# Fitting a nanobody to a bacterial adenosyltransferase

The target is cob(I)yrinic acid a,c-diamide adenosyltransferase, a bacterial enzyme that helps make coenzyme B12. Its site here is a mostly helical surface, where alanines, leucines and a loop proline lie among charged and polar side chains.

Target sequence: MKGLIHIYCGDGKGKTSAALGLAVRAAGRGLKVQVVRFLKNDQSGEVAALVKIPGIRVTSCERSFGFSWNMNQEQKAEAAAYYTELFEKAWKMGGDQDVLVLDELCGAVDLGFVPEELVLAAIGRKPEHLEVVLTGRNPSRRLLELADYVTEMKMIRHPYENGIQARAGIEY

The binder is a 115-residue nanobody that starts as: QVQLQESGGGLVQAGGSLRLSCAVSGIKVSLNIMYWYRQAPGKQRELVAIIVPSGLIYYADSAKGRFTISRDNTKNTVYLQMDNLKPEDTAVYYCNARLGREEYWGQGTQVTVSS

Backbone model:
Amino acid sequence: MKGLIHIYCGDGKGKTSAALGLAVRAAGRGLKVQVVRFLKNDQSGEVAALVKIPGIRVTSCERSFGFSWNMNQEQKAEAAAYYTELFEKAWKMGGDQDVLVLDELCGAVDLGFVPEELVLAAIGRKPEHLEVVLTGRNPSRRLLELADYVTEMKMIRHPYENGIQARAGIEY
Amino acid sequence: QVQLQESGGGLVQAGGSLRLSCAVSGIKVSLNIMYWYRQAPGKQRELVAIIVPSGLIYYADSAKGRFTISRDNTKNTVYLQMDNLKPEDTAVYYCNARLGREEYWGQGTQVTVSS
Repeated sequence: MKGLIHIYCGDGKGKTSAALGLAVRAAGRGLKVQVVRFLKNDQSGEVAALVKIPGIRVTSCERSFGFSWNMNQEQKAEAAAYYTELFEKAWKMGGDQDVLVLDELCGAVDLGFVPEELVLAAIGRKPEHLEVVLTGRNPSRRLLELADYVTEMKMIRHPYENGIQARAGIEY
Repeated sequence: QVQLQESGGGLVQAGGSLRLSCAVSGIKVSLNIMYWYRQAPGKQRELVAIIVPSGLIYYADSAKGRFTISRDNTKNTVYLQMDNLKPEDTAVYYCNARLGREEYWGQGTQVTVSS
């Protein structure tokens, strides 16, 4: 069965949730799923749930780099080294899976931590069977042109305007 | 002021070798993702090689096994050793540097491989 390429993008909430919902559906049908999390090194609640689902493997991020606007040149170089290696390992391991979710990869590319050319080359040589799911706010036009599904999450309203902050189990 | 200056291009017979240099000022090659690209007449610019700050190296299929990217951090210079050159390698070769959202290009150096 030919695997397709999905992008969940946009400024709205739900990109990661949609990608993980696809992962759960696939695992429920006996497919092998690898979830790889870029730019996310908090202990969000979905990781604990996902690792309990047969057929889903989650690659944990053990590094924290903080916000990109607070990084000096050496920290940016370290992030580039770390996230580029993460992508390479994830792609290599993903060849043995049915579904590969690369959560926030588009963000890592946009921030210059993963060379876009590596991602484009990998996708261009994607194993025929592999379903690939990418997420991130602002994927490049070149990335969008490779996708079979593109879904944009548009923010219509957000509670931050009313002073509500992130709540455990809901936003993270 | 950031500058990337390629050199080492020229005319070479098929099967020959060339070494390209990219002398960099204003930024450190050790902290940037450094790229070599090439562009043949009438074609799109294509990737040749990448070296990441960690020292990890990636090659396009057309370069793998024949070209070698390297850098000298003390001279702040990136190299592309090109062996077993073919007429298909004829192009302008560009050096590129990226750190986060900052990106810099050199002016390019012409490589011509005659049969």

Residues are numbered sequentially along each chain, without an antibody numbering scheme. Every structure and outcome here comes from computed models and comparisons between them, and none is measured. Each candidate carries script-chosen substitutions on top of the current lead, the best design so far.

## The CDR loops along the target's Gln73 helix

The first candidate puts asparagine in place of Leu99, a residue in the binder's CDR3 loop that rests against the target's Gln73, Lys76 and Ala77. Against the starting design, it likely wins on binding, and it becomes the current lead.

Asn99 gives up Ala77, keeps the other contacts and forms a hydrogen bond to the backbone of Gln73. The binder's Arg101 also gains contact with target Leu111. A compact amide may suit this polar spot, though the gain could owe as much to shape as to the new bond.

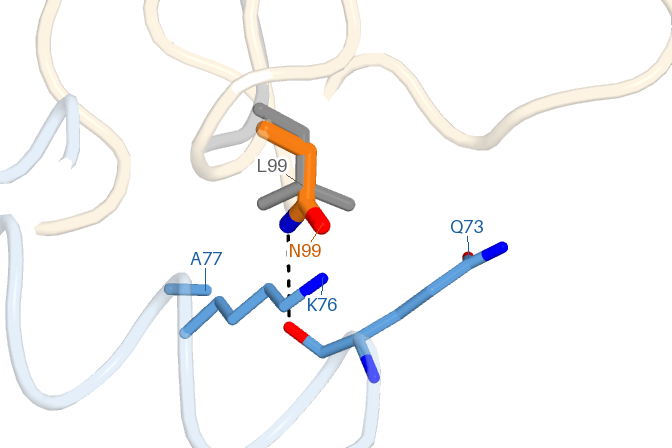
Asparagine (orange) in place of binder Leu99 (gray), with target Gln73, Lys76 and Ala77 in blue. Throughout, dashed lines are the polar contacts of just the one model drawn; the text follows the consensus of the predictions, so the two can differ.

Next come serine in place of Leu31 and valine in place of Ile33, both in CDR1. The leucine touches target Glu74 and Ala77, and the isoleucine touches Ala80 and Pro115. My prediction is that the pair greatly weakens binding. The nanobody can no longer be placed reliably on the target. Both side chains shrink, so lost nonpolar contact is a plausible cause, but their effects cannot be separated.

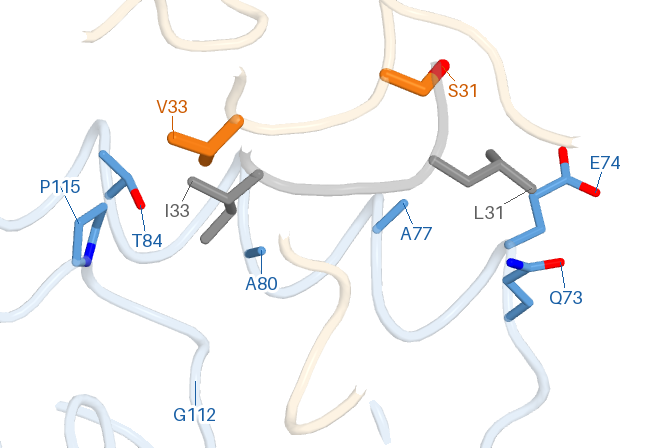
Serine and valine in place of binder Leu31 and Ile33, near target Glu74, Ala77, Ala80 and Pro115.

In CDR2, leucine in place of Ile57 changes a residue with no consistent target contact. This variant of the current lead is predicted to be a far weaker binder. Leu57 makes no lasting contact either, so the contacts do not explain the drop.

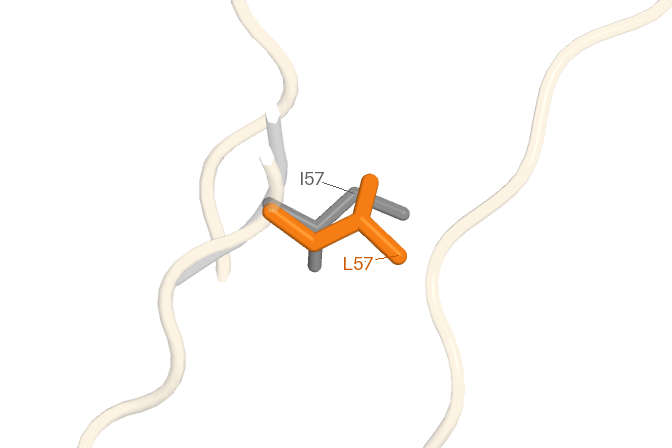
Leucine in place of binder Ile57, with no target residue near enough to draw.

Serine in place of Pro53 removes a CDR2 ring that sits on target Ala77 and Ala80. Engagement with the target likely remains steady, and the lead keeps its proline. Ser53 loses Ala80 but still touches Ala77 and hydrogen-bonds to its backbone, perhaps an even trade.

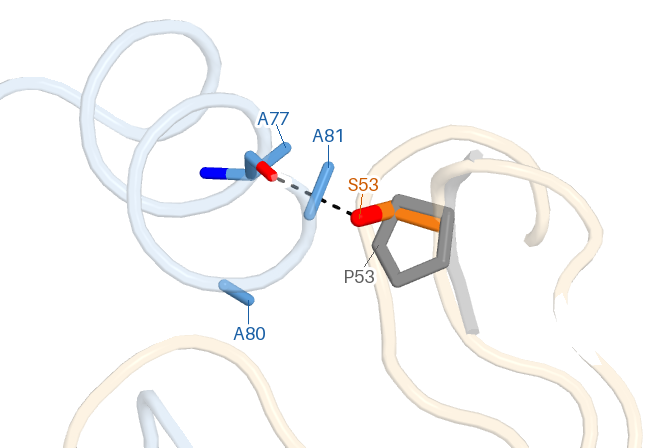
Serine in place of binder Pro53, beside target Ala77, Ala80 and Ala81.

## CDR3 and its neighbors, from Gln73 to Asp110 on the target

The binder's Arg101 forms a salt bridge with target Asp110, hydrogen-bonds to that residue's backbone and leans on Leu111. With tyrosine in place of Arg101, the nanobody is expected to bind far worse. No dependable bound structure emerges. Tyrosine has no positive charge to offer the aspartate, which probably matters here.

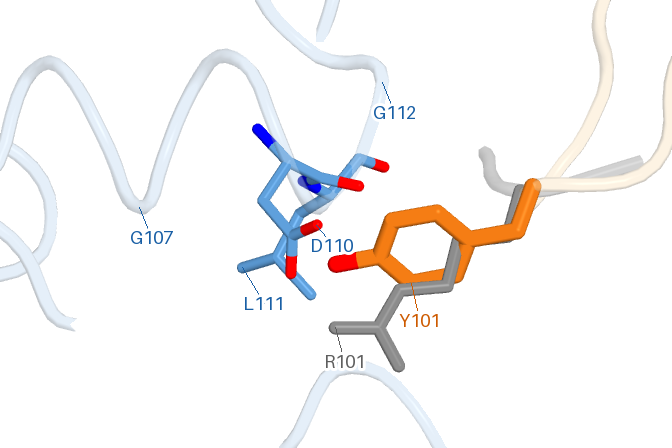
Tyrosine in place of binder Arg101, overlaid on the lead's pose near target Asp110, Leu111 and Gly112.

Isoleucine in place of Asn99 replaces the amide that touches target Gln73 and Lys76 and bonds to the Gln73 backbone. The variant shows essentially unchanged predicted binding, so Asn99 stays.

Ile99 touches both residues without the hydrogen bond. Elsewhere, binder Leu31 loses target Glu74 and Ala77, binder Ile50 trades target Pro115 for Leu118, and binder Pro53 gains target Ala81. The bond therefore seems dispensable when the packing can rearrange.

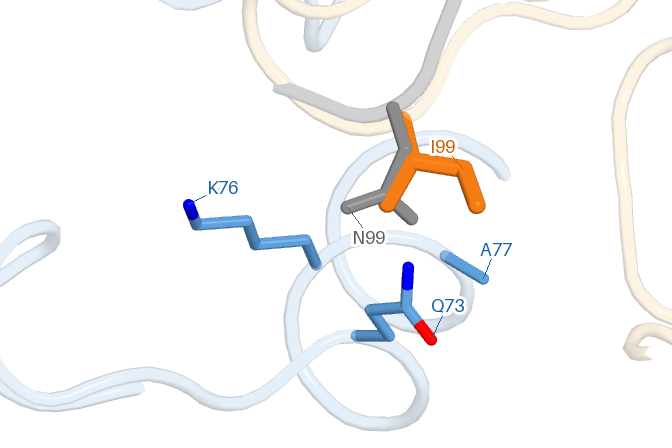
Isoleucine in place of binder Asn99, with target Gln73, Lys76 and Ala77.

Another candidate combines tyrosine in place of Leu31, which contacts target Glu74 and Ala77, with isoleucine in place of Gly100, which only grazes target Lys76, Leu111 and Gly112. Against the current lead, it likely loses heavily on binding. Its position on the target is uncertain. Either larger side chain might crowd the interface, and losing glycine could also strain CDR3.

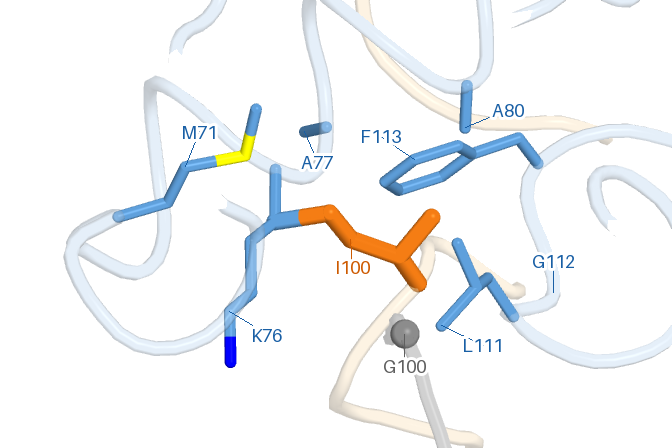
Isoleucine in place of binder Gly100, near target Lys76, Leu111, Gly112 and Phe113.

Histidine in place of Arg101 again changes the partner of target Asp110 and Leu111. I expect this to weaken binding sharply. The model finds no convincing complex. Histidine is shorter than arginine and mostly uncharged at neutral pH, so it probably cannot maintain the salt bridge.

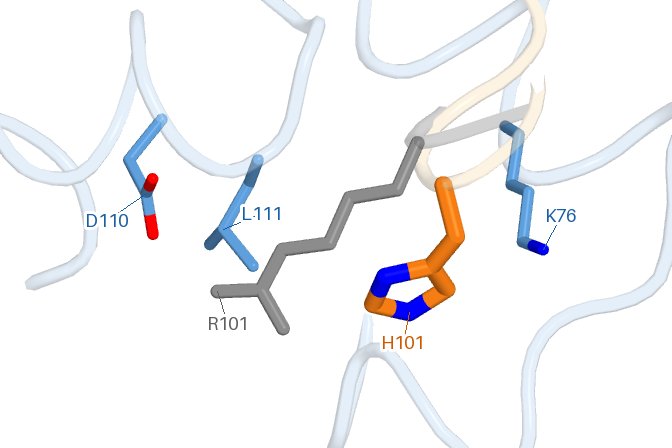
Histidine in place of binder Arg101, overlaid on the lead's pose beside target Lys76, Asp110 and Leu111.

Aspartate in place of Asn99 comes together with serine in place of Arg101, altering the residues that meet target Gln73 and Lys76 on one side and Asp110 and Leu111 on the other. The result is a much weaker predicted binder, with no trustworthy placement. Making CDR3 more negative near Asp110 could be unfavorable, although neither substitution is tested alone.

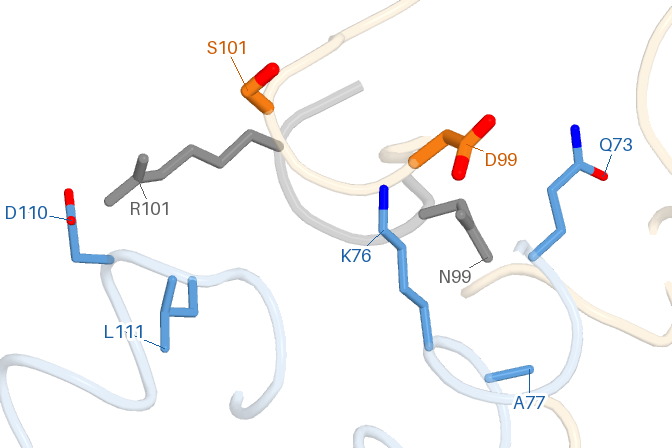
Aspartate and serine in place of binder Asn99 and Arg101, overlaid on the lead's pose near target Gln73, Lys76 and Asp110.

## Around the target's Ala77 and Leu111

Asparagine in place of Leu31 puts a polar group of similar size where leucine meets target Glu74 and Ala77. Engagement likely fades a great deal. Asn31 only brushes those residues, binder Pro53 loses target Ala77 while gaining Ala81, and binder Ser54 loses Ala81. Leucine's nonpolar surface may help seat the neighboring loop as well as its own.

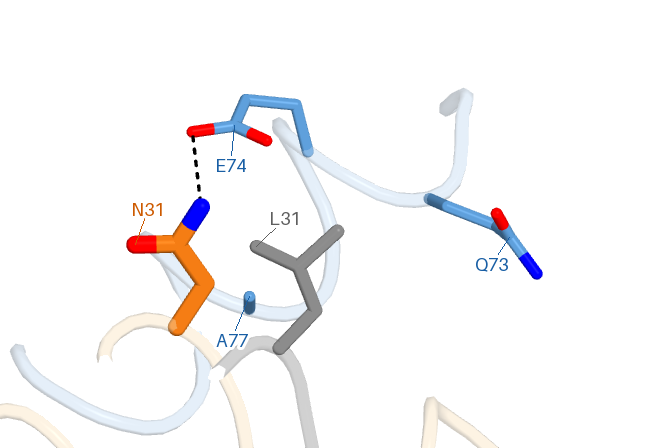
Asparagine in place of binder Leu31, with target Gln73, Glu74 and Ala77.

Glutamine in place of Asn99 keeps the amide that lies against target Gln73 and Lys76 but lengthens its stalk by one carbon. With this change, the nanobody is predicted to bind far worse. No clear binding arrangement appears. Since isoleucine is tolerated here, length and shape seem to count for more than the amide itself.

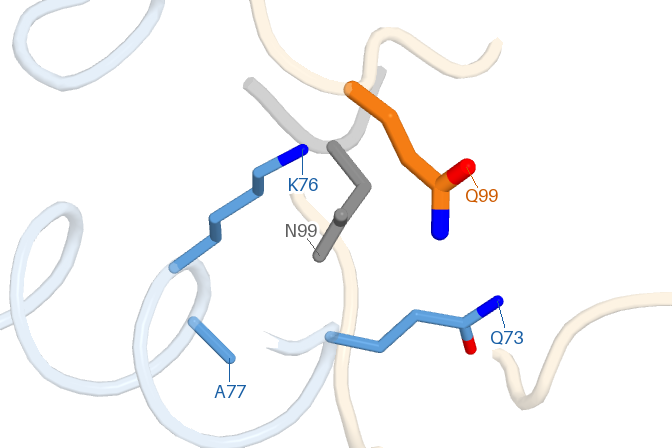
Glutamine in place of binder Asn99, overlaid on the lead's pose with target Gln73, Lys76 and Ala77.

The next pair is histidine in place of Pro53 and isoleucine in place of Gly100. The proline lies on target Ala77 and Ala80, while the glycine skims Lys76, Leu111 and Gly112. The variant shows greatly reduced computed binding and no settled orientation. Both candidates containing Ile100 fare badly, which casts suspicion on it, but each carries another enlarged side chain too.

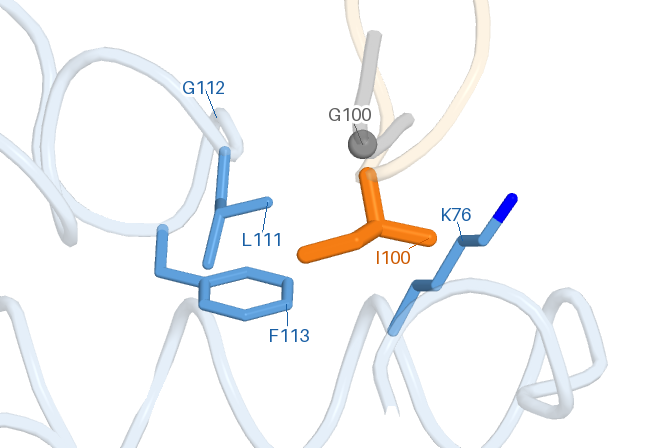
Isoleucine in place of binder Gly100, overlaid on the lead's pose near target Lys76, Leu111, Gly112 and Phe113.

Isoleucine then goes in place of both Pro53, on target Ala77 and Ala80, and Arg101, on target Asp110 and Leu111. Against the current lead, this likely loses by a wide margin. The complex is too uncertain to read contacts from. Losing the salt bridge may be enough to account for it, leaving the effect of Ile53 unknown.

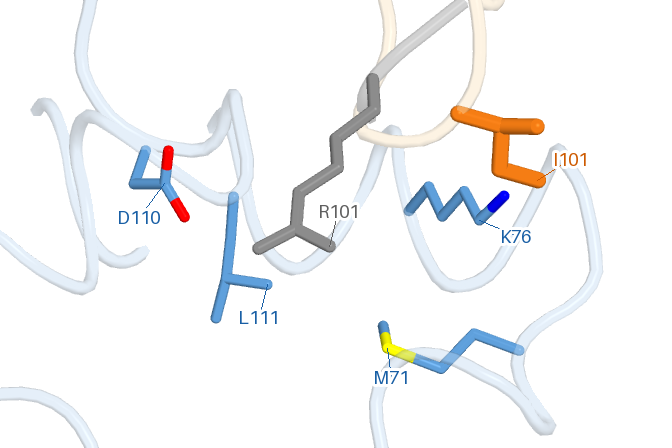
Isoleucine in place of binder Arg101, overlaid on the lead's pose near target Lys76, Asp110 and Leu111.

## The target's Pro115 and Leu118 patch and the surrounding loops

Phenylalanine in place of Tyr58 removes the hydroxyl from a CDR2 ring that touches target Leu118. My prediction is that this strengthens binding, and Phe58 joins Asn99 in the current lead. The ring keeps Leu118 and adds target Thr84 and Glu88. Without a hydroxyl that needs water or a bonding partner, it may settle more easily against the helices.

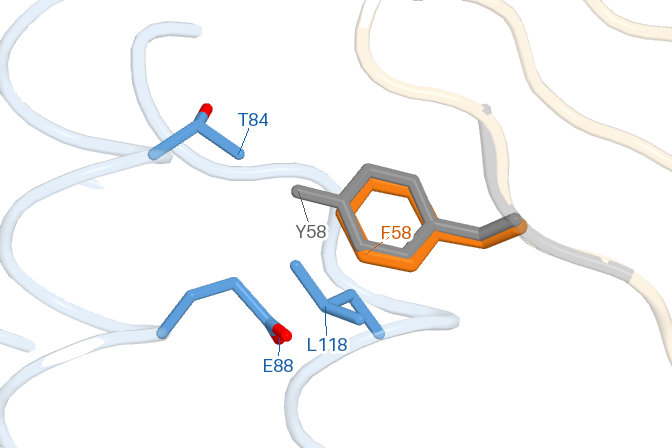
Phenylalanine in place of binder Tyr58, with target Thr84, Glu88 and Leu118.

Phenylalanine in place of Ile33 and tryptophan in place of Asn99 follow. The isoleucine covers target Ala80 and Pro115, and the asparagine meets Gln73 and Lys76. This candidate is modelled as a far weaker binder, without a reliable docking geometry. The rings may be too bulky, in line with glutamine's result at position 99, though the pair cannot show how much each contributes.

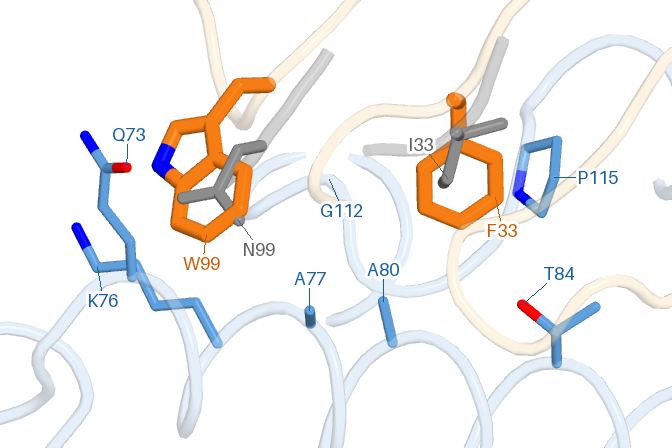
Phenylalanine and tryptophan in place of binder Ile33 and Asn99, near target Gln73, Lys76, Ala80 and Pro115.

Leucine now goes in place of both Asn32 and Ile57, neither of which keeps regular contact with the target. Engagement likely intensifies, and both substitutions enter the current lead.

Neither leucine holds a target contact itself. Instead, binder Ile27 and Leu31 gain target Gln73, and binder Phe58 exchanges target Thr84 and Glu88 for Ala121. Binder Arg98 loses a hydrogen bond to the backbone of target Asp110. The loops may be sitting differently. Leu57 alone was strongly unfavorable in an earlier lead, so its effect may depend on Leu32 or Phe58, and neither leucine can take sole credit.

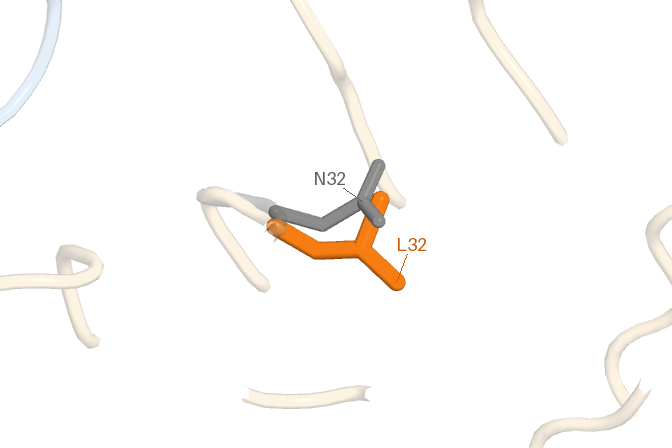
Leucine in place of binder Asn32, with no target residue near enough to draw.

Phenylalanine in place of Ile33 returns on its own, at the position over target Ala80 and Pro115. With it, the nanobody is expected to bind worse. Phe33 keeps both contacts and adds target Phe113, but binder Tyr35 loses its hold on Pro115. The larger ring seems to gain its contact at a neighbor's expense.

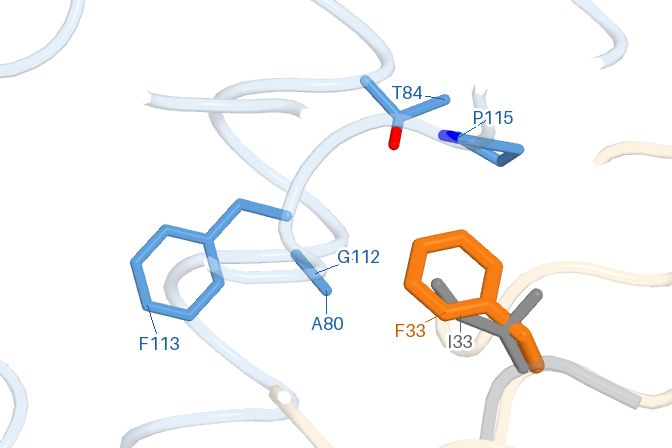
Phenylalanine in place of binder Ile33, near target Ala80, Phe113 and Pro115.

Isoleucine in place of Leu31 is paired with threonine in place of Arg101. The leucine now touches target Gln73, Glu74 and Ala77, and the arginine still holds Asp110 and Leu111. The variant shows much reduced predicted binding. Ile31 loses Glu74, and Thr101 keeps Leu111 but makes neither the salt bridge nor the hydrogen bond to Asp110. That loss fits the other Arg101 replacements, though Ile31 may contribute.

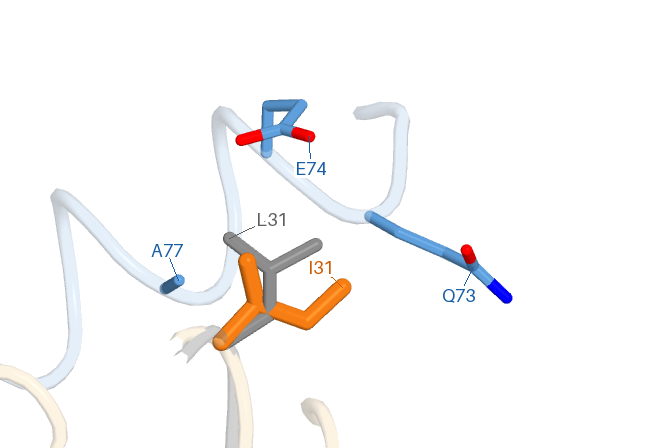
Isoleucine in place of binder Leu31, with target Gln73, Glu74 and Ala77.

## The whole interface

The best design carries Leu32, Leu57, Phe58 and Asn99. It is predicted to bind far better than the start, and its interface is modelled with confidence.

Final sequence: QVQLQESGGGLVQAGGSLRLSCAVSGIKVSLLIMYWYRQAPGKQRELVAIIVPSGLLFYADSAKGRFTISRDNTKNTVYLQMDNLKPEDTAVYYCNARNGREEYWGQGTQVTVSS

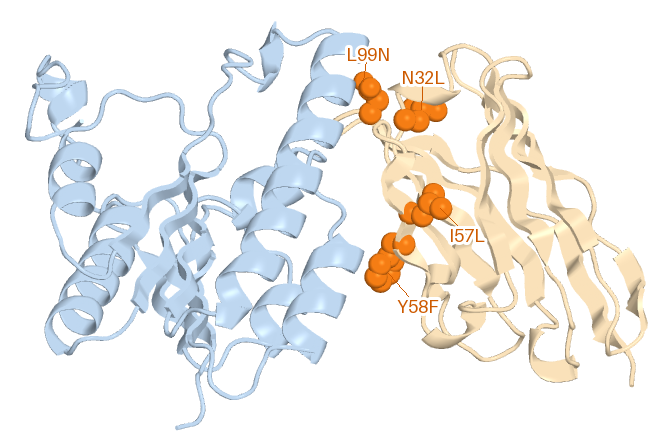
The final complex, with the target pale blue, the binder pale orange and the side chains that differ from the start as orange spheres.

The predictions favor arginine at binder position 101, pairing with target Asp110, since every candidate without it falls far behind. Along the target's Gln73 helix, they favor leucine at binder position 31, asparagine or isoleucine at 99, and proline or serine at 53. Isoleucine suits position 33, between target Ala80 and Pro115, and phenylalanine suits 58, against target Leu118. The leucines at 32 and 57 are supported only as a pair alongside Phe58.

Binder Tyr35 and Ile50 also cover target Pro115, and binder Asp61 forms a salt bridge with target Arg125, although the like charge of binder Lys64 sits nearby. No candidate varies these positions.

The predictions argue against shortening or neutralizing Arg101, a small polar residue at 31, a longer side chain at 99 and a phenyl ring at 33. More tentatively, they favor leaving Gly100 free of added bulk.